# Reading a minibinder's interface with a DUF4406 protein

The target is a DUF4406 domain-containing protein from Oxalobacteraceae: MKVYIAGPMTGLPGLNFPAFHVATAELRAQGHTVINPAEVNPDQTTSWEECMRRDIAELVTCDRIHLLPGWEVSRGATLEHHIATQLSLAVTLHPA

The starting design is an 85-residue minibinder: LERVIRIVATVLEEQLGLKPRYSPRELRFFGQTVLAAARLFGLSKRDTYRVARELAKRYNVTRREMDNALREILGWSDEDIRRNR

Computed backbone of the complex, before any changes:
Amino acid sequence: MKVYIAGPMTGLPGLNFPAFHVATAELRAQGHTVINPAEVNPDQTTSWEECMRRDIAELVTCDRIHLLPGWEVSRGATLEHHIATQLSLAVTLHPA
Amino acid sequence: LERVIRIVATVLEEQLGLKPRYSPRELRFFGQTVLAAARLFGLSKRDTYRVARELAKRYNVTRREMDNALREILGWSDEDIRRNR
């Protein structure tokens, strides 16, 4: 499946990129195609709005959204979750 | 546990590569990656230490640097480190 990873970045050490990378590596090892926002927007100086534009463009091409811990308090991740739900993408949660 | 080690090694190779030494920022990334794996795979502290130690051996991270990352990034006490060696 083509999987988009959503989770918190802003305000976390290293924009939480290690968490995105680990989830990406695991899902790819399972045979999925993965859209990793940390790979889409590797430059940590890119504005939130520009990152969101690029991320949403990738999200709408996916079959599934995978939600990392803490997504519930992230402005970007909750927006992406809402879009995914409205587009009927499958939703999976990162294990607690 | 071998699969967890392979997943983390994939991330470390892609993002850091193999170097004789790592900067403080790179050592924080090492610790953050171990933390992310521990959470994703539901690892016990003992299994987390085993993963961290194996990757430290592979990527020239000293025991001291690894233990510092466990304290600073994963929040382990000195007792946590002693218990799980």

The site centres on a target helix that displays Pro18, Ala19, His21, Val22, Ala23, Ala25 and Glu26, with loop residues such as Pro13 and His94 alongside. The binder faces it with helices 1 and 2. Every structure and every effect on binding described here is computed, not measured. Each variant is made from, and compared with, the working design, meaning the best one so far.

## Helix 1 and the target's helical face

What happens when Ile7Lys puts a positive charge on binder helix 1?

Result: A large predicted loss. Ile7 lies against target Ala25 and Glu26, and with lysine the model finds no convincing placement for the binder. Although lysine might pair with a glutamate, the branched hydrocarbon of isoleucine appears to matter more.

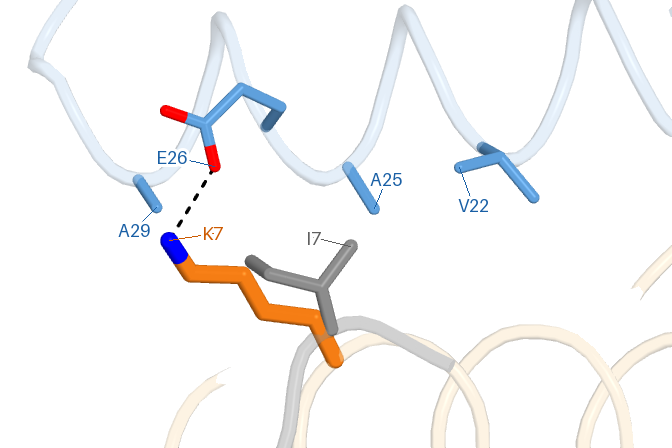
Ile7Lys is shown with the old side chain in gray, the new one in orange, and target Val22, Ala25, Glu26 and Ala29 in blue. Here and below, any dashes link polar atoms that lie close in one sampled model; the discussion ignores those that don't recur across predictions.

How does Val11Asn, one turn along the same helix, fare?

Result: This variant is much less likely to bind, by the model. Val11 rests on target His21 and Val22, whereas the asparagine variant has no dependable bound arrangement. The side chains are similar in size, so the likely cost is burying a polar amide against a largely nonpolar surface.

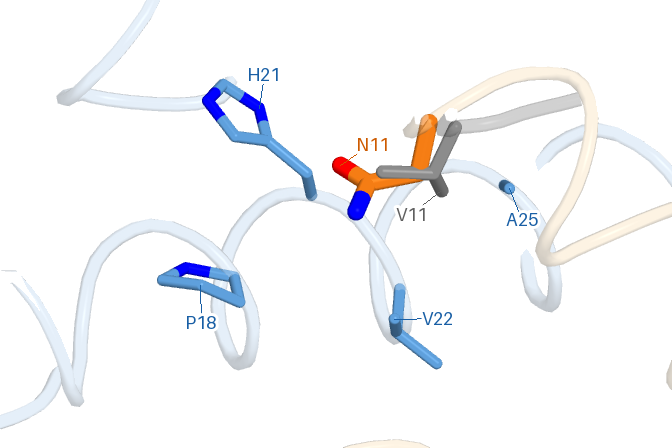
Val11Asn is shown beside target Pro18, His21, Val22 and Ala25.

What follows from pairing Gln15Ser in helix 1 with Phe41Val in helix 2?

Result: The pair is predicted to be very damaging. Gln15 contacts target His21 and Phe41 contacts target Glu26; once both are shortened, the binder's position becomes uncertain. The smaller side chains may fail to reach their partners, though either substitution could be responsible.

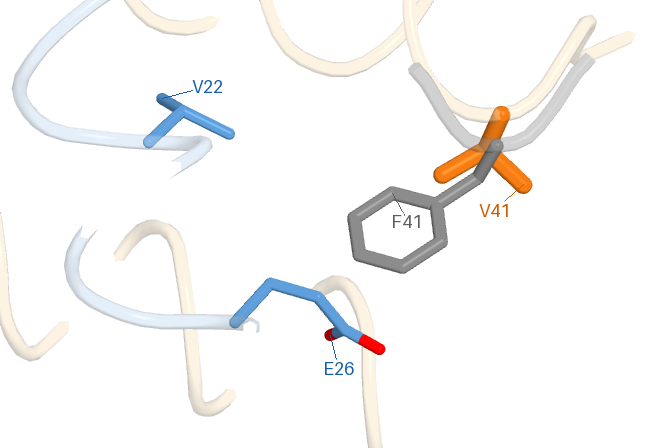
Phe41Val appears with target Val22 and Glu26.

## Helix 2 and its surroundings

Does Gln32Leu, in binder helix 2, help or hurt?

Result: It is predicted to be advantageous, and Leu32 enters the working design. Glutamine contacts target Pro18, while leucine spans both Pro13 and Pro18, whose nonpolar rings plausibly suit a hydrocarbon side chain. Elsewhere, binder Thr10 gains contact with target Ala25, binder Leu40 reaches target Ala19, and binder Ala36 exchanges target Val22 for Pro18.

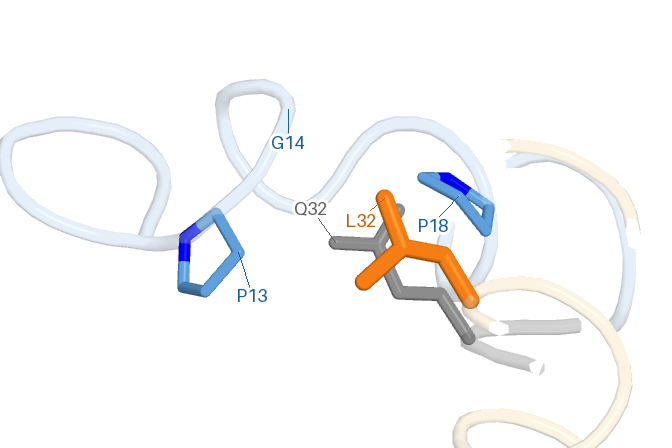
Gln32Leu is drawn with target Pro13, Gly14 and Pro18.

What is the effect of replacing two arginines, through Arg3Tyr in helix 1 and Arg28Val in helix 2?

Result: The variant is expected to be a much weaker binder. Arg3 forms a salt bridge with target Glu26, which tyrosine replaces with uncharged contact. Arg28 only grazes target Pro13, and valine has no lasting partner. The binder also shifts, and its Leu40 and Phe41 lose some packing. The missing salt bridge is a reasonable suspect, but its effect is not isolated.

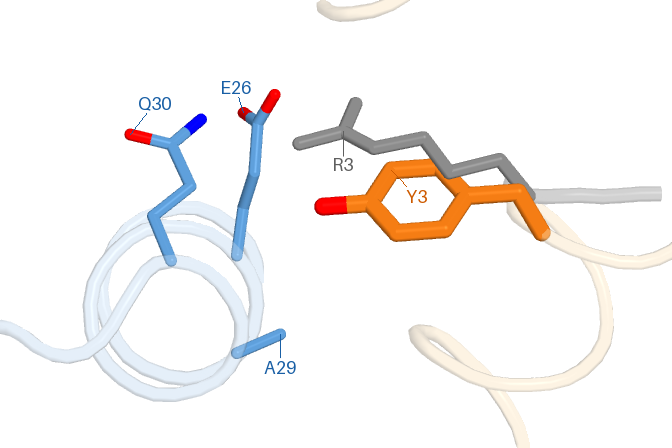
Arg3Tyr is shown near target Glu26, Ala29 and Gln30.

How does the interface respond to an aromatic ring in helix 2, introduced by Leu40Phe?

Result: The variant is predicted to bind more tightly and becomes the working design. Leucine touches target Ala19, Val22, Pro69 and His94. Phenylalanine keeps Val22 and His94, trades the others for Ala23 and Glu26, and makes a backbone hydrogen bond to His94. Its broad ring seems to fit the space between the target helix and His94 better.

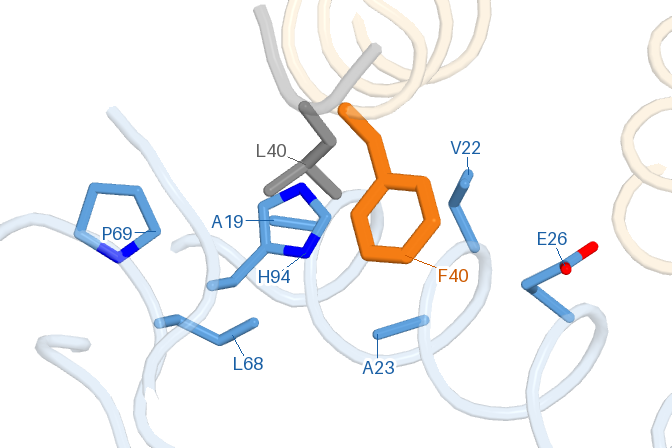
Leu40Phe appears among target Ala19, Val22, Ala23, Glu26, Pro69 and His94.

What about Ala36Leu, which enlarges a side chain one turn earlier?

Result: Binding is predicted to be far weaker. Ala36 sits against target Pro18 and Ala19, and the leucine variant cannot be placed reliably. The helices probably approach too closely here to admit the extra bulk.

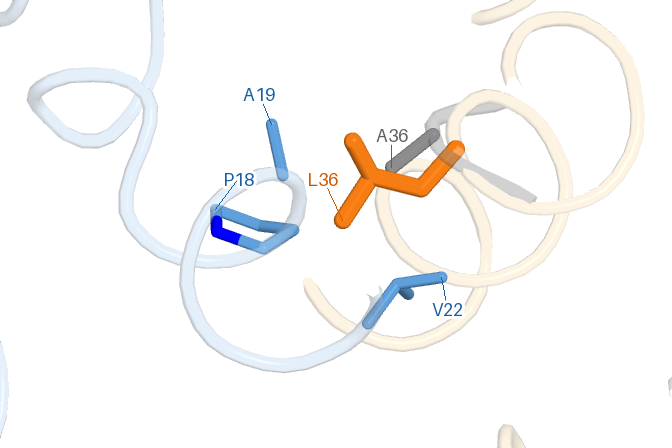
Ala36Leu is overlaid on the working design's pose, with target Pro18, Ala19 and Val22.

How does Pro20Gly, in a binder loop, fare together with the reversal Phe40Leu?

Result: The combination brings a large predicted loss. Binder position 20 has no consistent target contact in either form. Leu40 retains target Val22 and His94, including the backbone hydrogen bond, but gives up Ala23 and Glu26, and binder Thr10 leaves target Ala25. This agrees with the earlier preference for phenylalanine, although a more flexible loop may add to the cost.

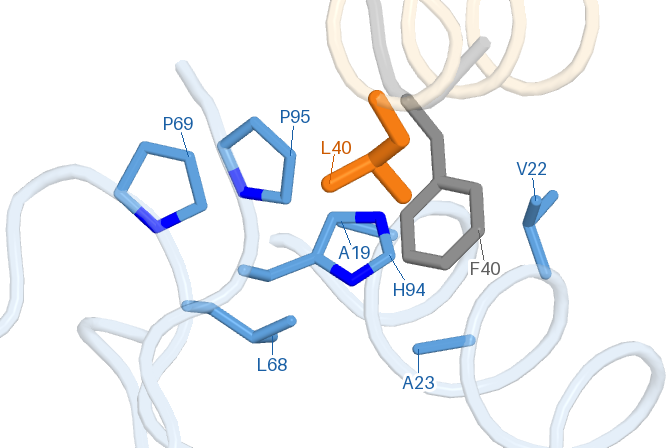
Phe40Leu is drawn with target residues including Val22, Ala23 and His94.

## The centre of the interface and the binder's loops

What do Arg3His in helix 1 and Thr33Trp in helix 2 do together?

Result: By the model, they make binding much less likely. In the working design, Arg3 pairs with target Glu26 and Thr33 lightly brushes target Pro18 and Val22. The variant yields no trustworthy complex. Histidine, shorter and mostly neutral, may lose the salt bridge, while tryptophan may crowd the interface; the two possibilities cannot be separated.

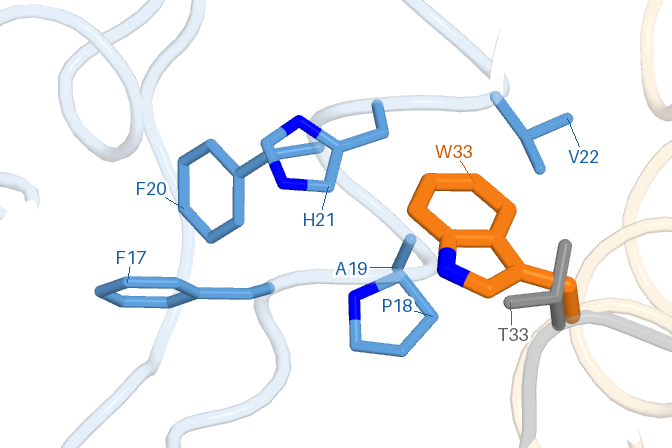
Thr33Trp is superimposed on the working design's pose near target Pro18, His21 and Val22.

What comes of placing an acid in helix 2 with Phe40Asp?

Result: It is predicted to be severely damaging. Phenylalanine fits among target Val22, Ala23, Glu26 and His94, but with aspartate no clear binding mode emerges. The short carboxylate would leave nonpolar surface uncovered and could repel Glu26.

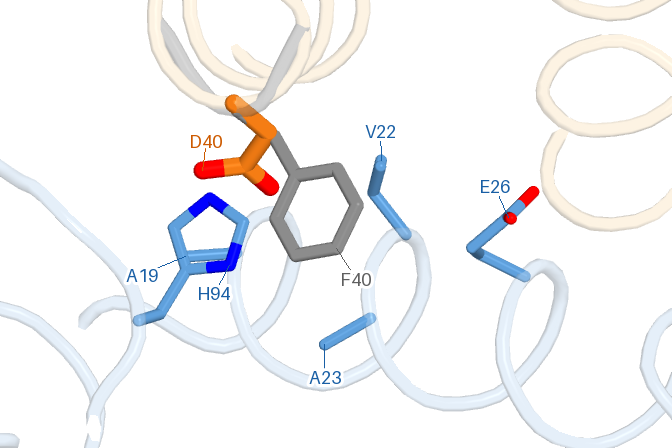
Phe40Asp is laid onto the working design's pose beside target Val22, Ala23, Glu26 and His94.

Do the binder substitutions Leu18Pro, in a loop, and Arg39Glu, in helix 2, change anything?

Result: Yes, the variant is predicted to bind far more weakly. Neither position holds a steady contact with the target before or after, so the contacts do not explain the outcome. An effect on the binder's own shape or charge is possible.

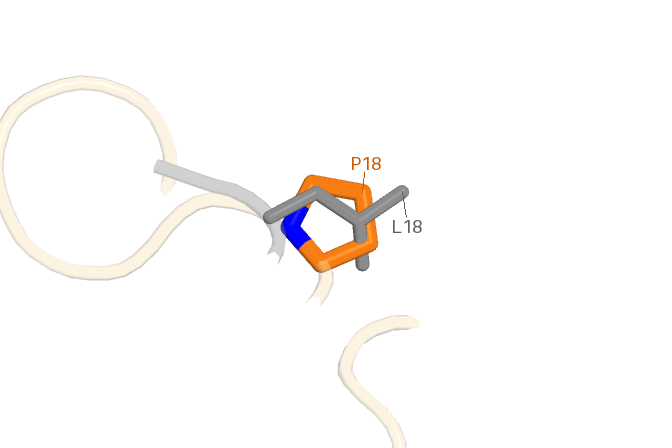
The binder's Leu18Pro is shown, with no target residue near enough to draw.

How does Leu32Thr in helix 2 compare with the working design?

Result: A much weaker binder is expected. Leucine reaches target Pro13 and Pro18, while threonine keeps only Pro18, and binder Thr10 loses target Ala25. Being shorter and more polar, threonine seems poorly suited to bridging the prolines.

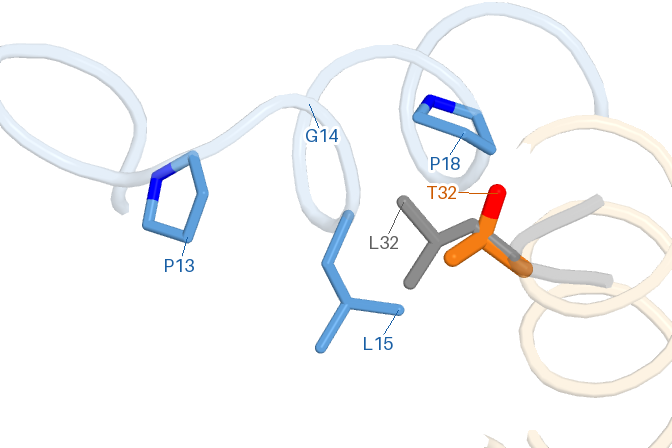
Leu32Thr appears with target Pro13, Gly14, Leu15 and Pro18.

What happens when Phe40Met exchanges the ring for a flexible, nonpolar chain?

Result: A predicted loss, though a smaller one than with aspartate. Methionine still meets target Val22, Ala23 and His94, but lacks the Glu26 contact and the backbone hydrogen bond to His94. Nonpolar character apparently supplies only part of what this position needs, with the ring's shape contributing too.

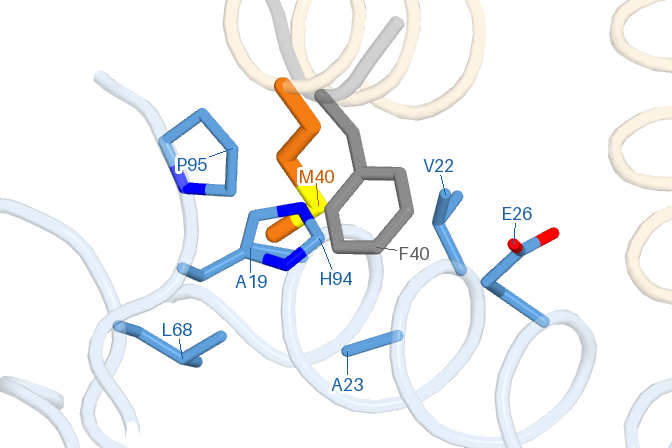
Phe40Met is shown among target Val22, Ala23, Glu26 and His94.

What is the outcome of Ala36Ser in helix 2 combined with Gly42Arg in the following loop?

Result: A predicted gain, and both substitutions pass into the working design. Serine preserves alanine's contacts with target Pro18 and Ala19 and adds a hydrogen bond to the Ala19 backbone. Arg42 skims target Pro95 and Ala96, where glycine has no regular contact. A small hydroxyl plausibly fits where leucine does not, but neither substitution is tested alone, so the credit cannot be assigned.

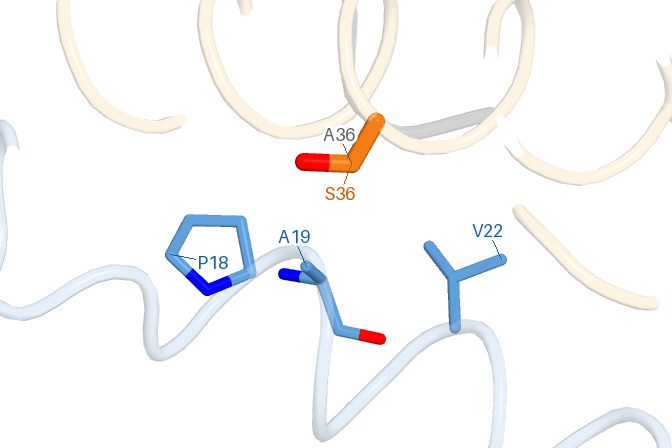
Ala36Ser is drawn beside target Pro18, Ala19 and Val22.

## The rim and the flanking patches

Does the conservative Arg21Lys, in a binder loop, make a difference?

Result: The variant is predicted to bind more weakly. Neither side chain engages the target consistently, and the one contact change is that binder Arg42 settles against target Pro95. The contacts offer no clear reason for the loss.

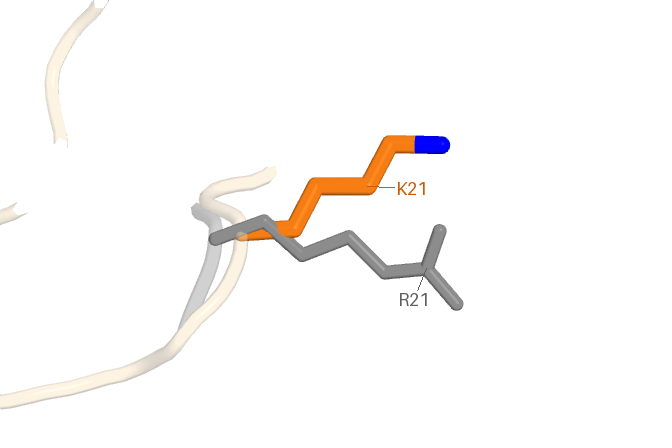
The binder's Arg21Lys is shown, with no target residue within drawing range.

How does Gln15Tyr in helix 1 fare?

Result: It is predicted to be damaging. Tyrosine keeps glutamine's contact with target His21 and adds a hydrogen bond to target Glu39, while binder Arg42 gains target Pro95. These additions leave the outcome unexplained, and show that extra contacts need not improve a design.

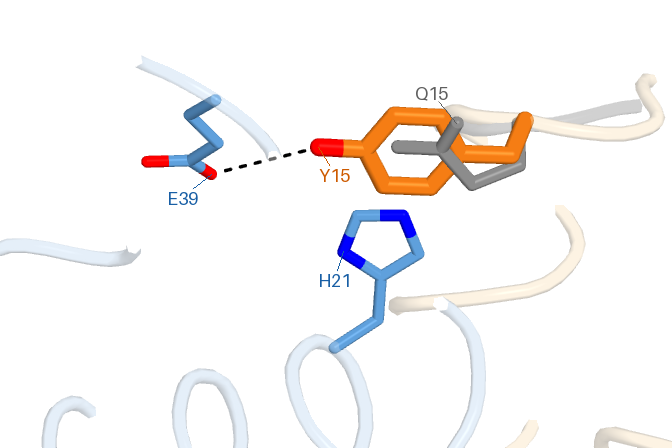
Gln15Tyr appears with target His21 and Glu39.

What does Phe40Glu do, given that glutamate reaches farther than aspartate?

Result: It too gives a large predicted loss. Without the ring that lies against target Val22, Ala23, Glu26 and His94, the model cannot settle on a bound position. Both acids behave alike, suggesting that negative charge is unwelcome on this partly nonpolar patch beside Glu26.

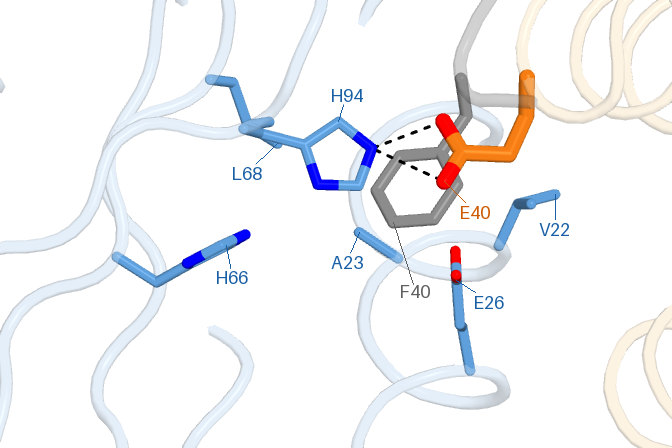
Phe40Glu is shown with target residues including Val22, Ala23, Glu26 and His94.

What follows from Arg39Gln and Phe41Tyr, on either side of binder Phe40?

Result: The model makes this variant less likely to bind. Gln39 makes glancing contact with target His94, where arginine has no stable partner. Tyr41 lies against target Glu26 as phenylalanine does, and also hydrogen-bonds to it. That bond may not repay the cost of taking a hydroxyl out of water, or the loss of the arginine may matter.

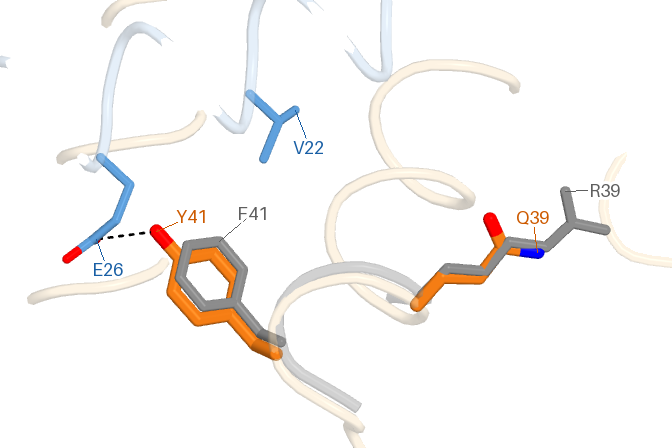
Phe41Tyr and Arg39Gln are drawn with target Val22 and Glu26.

How do Phe29Leu and Leu32Val, both smaller but still nonpolar, affect helix 2's side of the interface?

Result: The variant is expected to be a far weaker binder. Phe29 covers target Pro18 and His21, whereas leucine scarcely reaches Pro18. Val32 keeps target Pro18 but loses Pro13. Binder Phe41 and Arg42 gain target Val22 and Pro95, respectively, and binder Glu14 is no longer close to the like charge of target Glu39, yet these changes do not compensate. Reduced coverage around the prolines is the likely cause, with each substitution's share unknown.

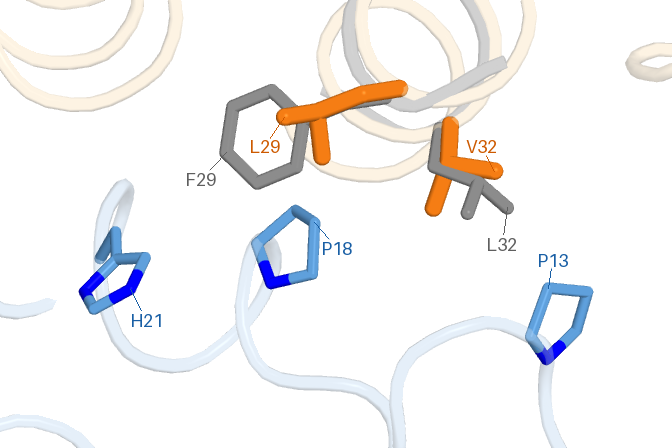
Leu32Val and Phe29Leu appear beside target Pro13, Pro18 and His21.

## The whole interface

The best design overall carries Gln32Leu, Ala36Ser, Leu40Phe and Gly42Arg. It is predicted to bind much more tightly than the starting design, and its interface is modelled with confidence.

Its sequence is: LERVIRIVATVLEEQLGLKPRYSPRELRFFGLTVLSAARFFRLSKRDTYRVARELAKRYNVTRREMDNALREILGWSDEDIRRNR

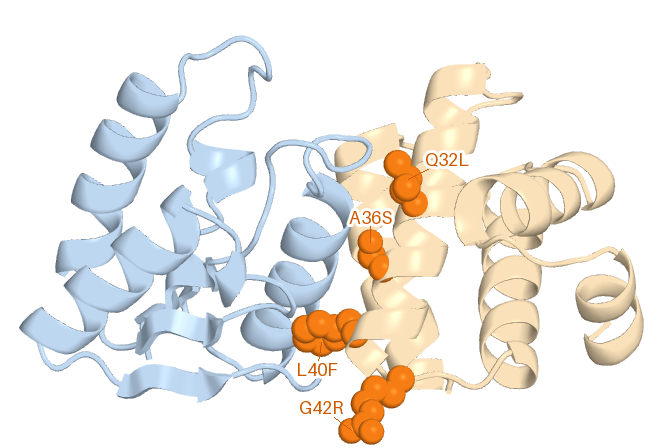
The whole final complex is shown with the target in pale blue, the binder in pale orange, and side chains that differ from the start as orange spheres.

The predictions favor a binder that covers the target helix from Pro18 to Glu26 with closely fitted, mostly nonpolar side chains. On binder helix 2, position 32 does best with leucine, which reaches both target prolines, and position 40 with phenylalanine, set between the target helix and His94. Position 36 appears to need a small residue. Serine there can hydrogen-bond to the target backbone, although its predicted gain is seen only together with Arg42.

On binder helix 1, the predictions favor nonpolar Ile7 and Val11, and glutamine over tyrosine at position 15. They also support keeping the binder's Phe29, Phe41 and Arg3, the last for its salt bridge to target Glu26, though this evidence comes from paired substitutions.

The changes to avoid, by the model, are charged or polar replacements at binder positions 7 and 11, acids at 40, bulk at 36 and shorter side chains at 32. An added hydrogen bond does not guarantee a predicted gain, and loop residues away from the target cannot be assumed free to change.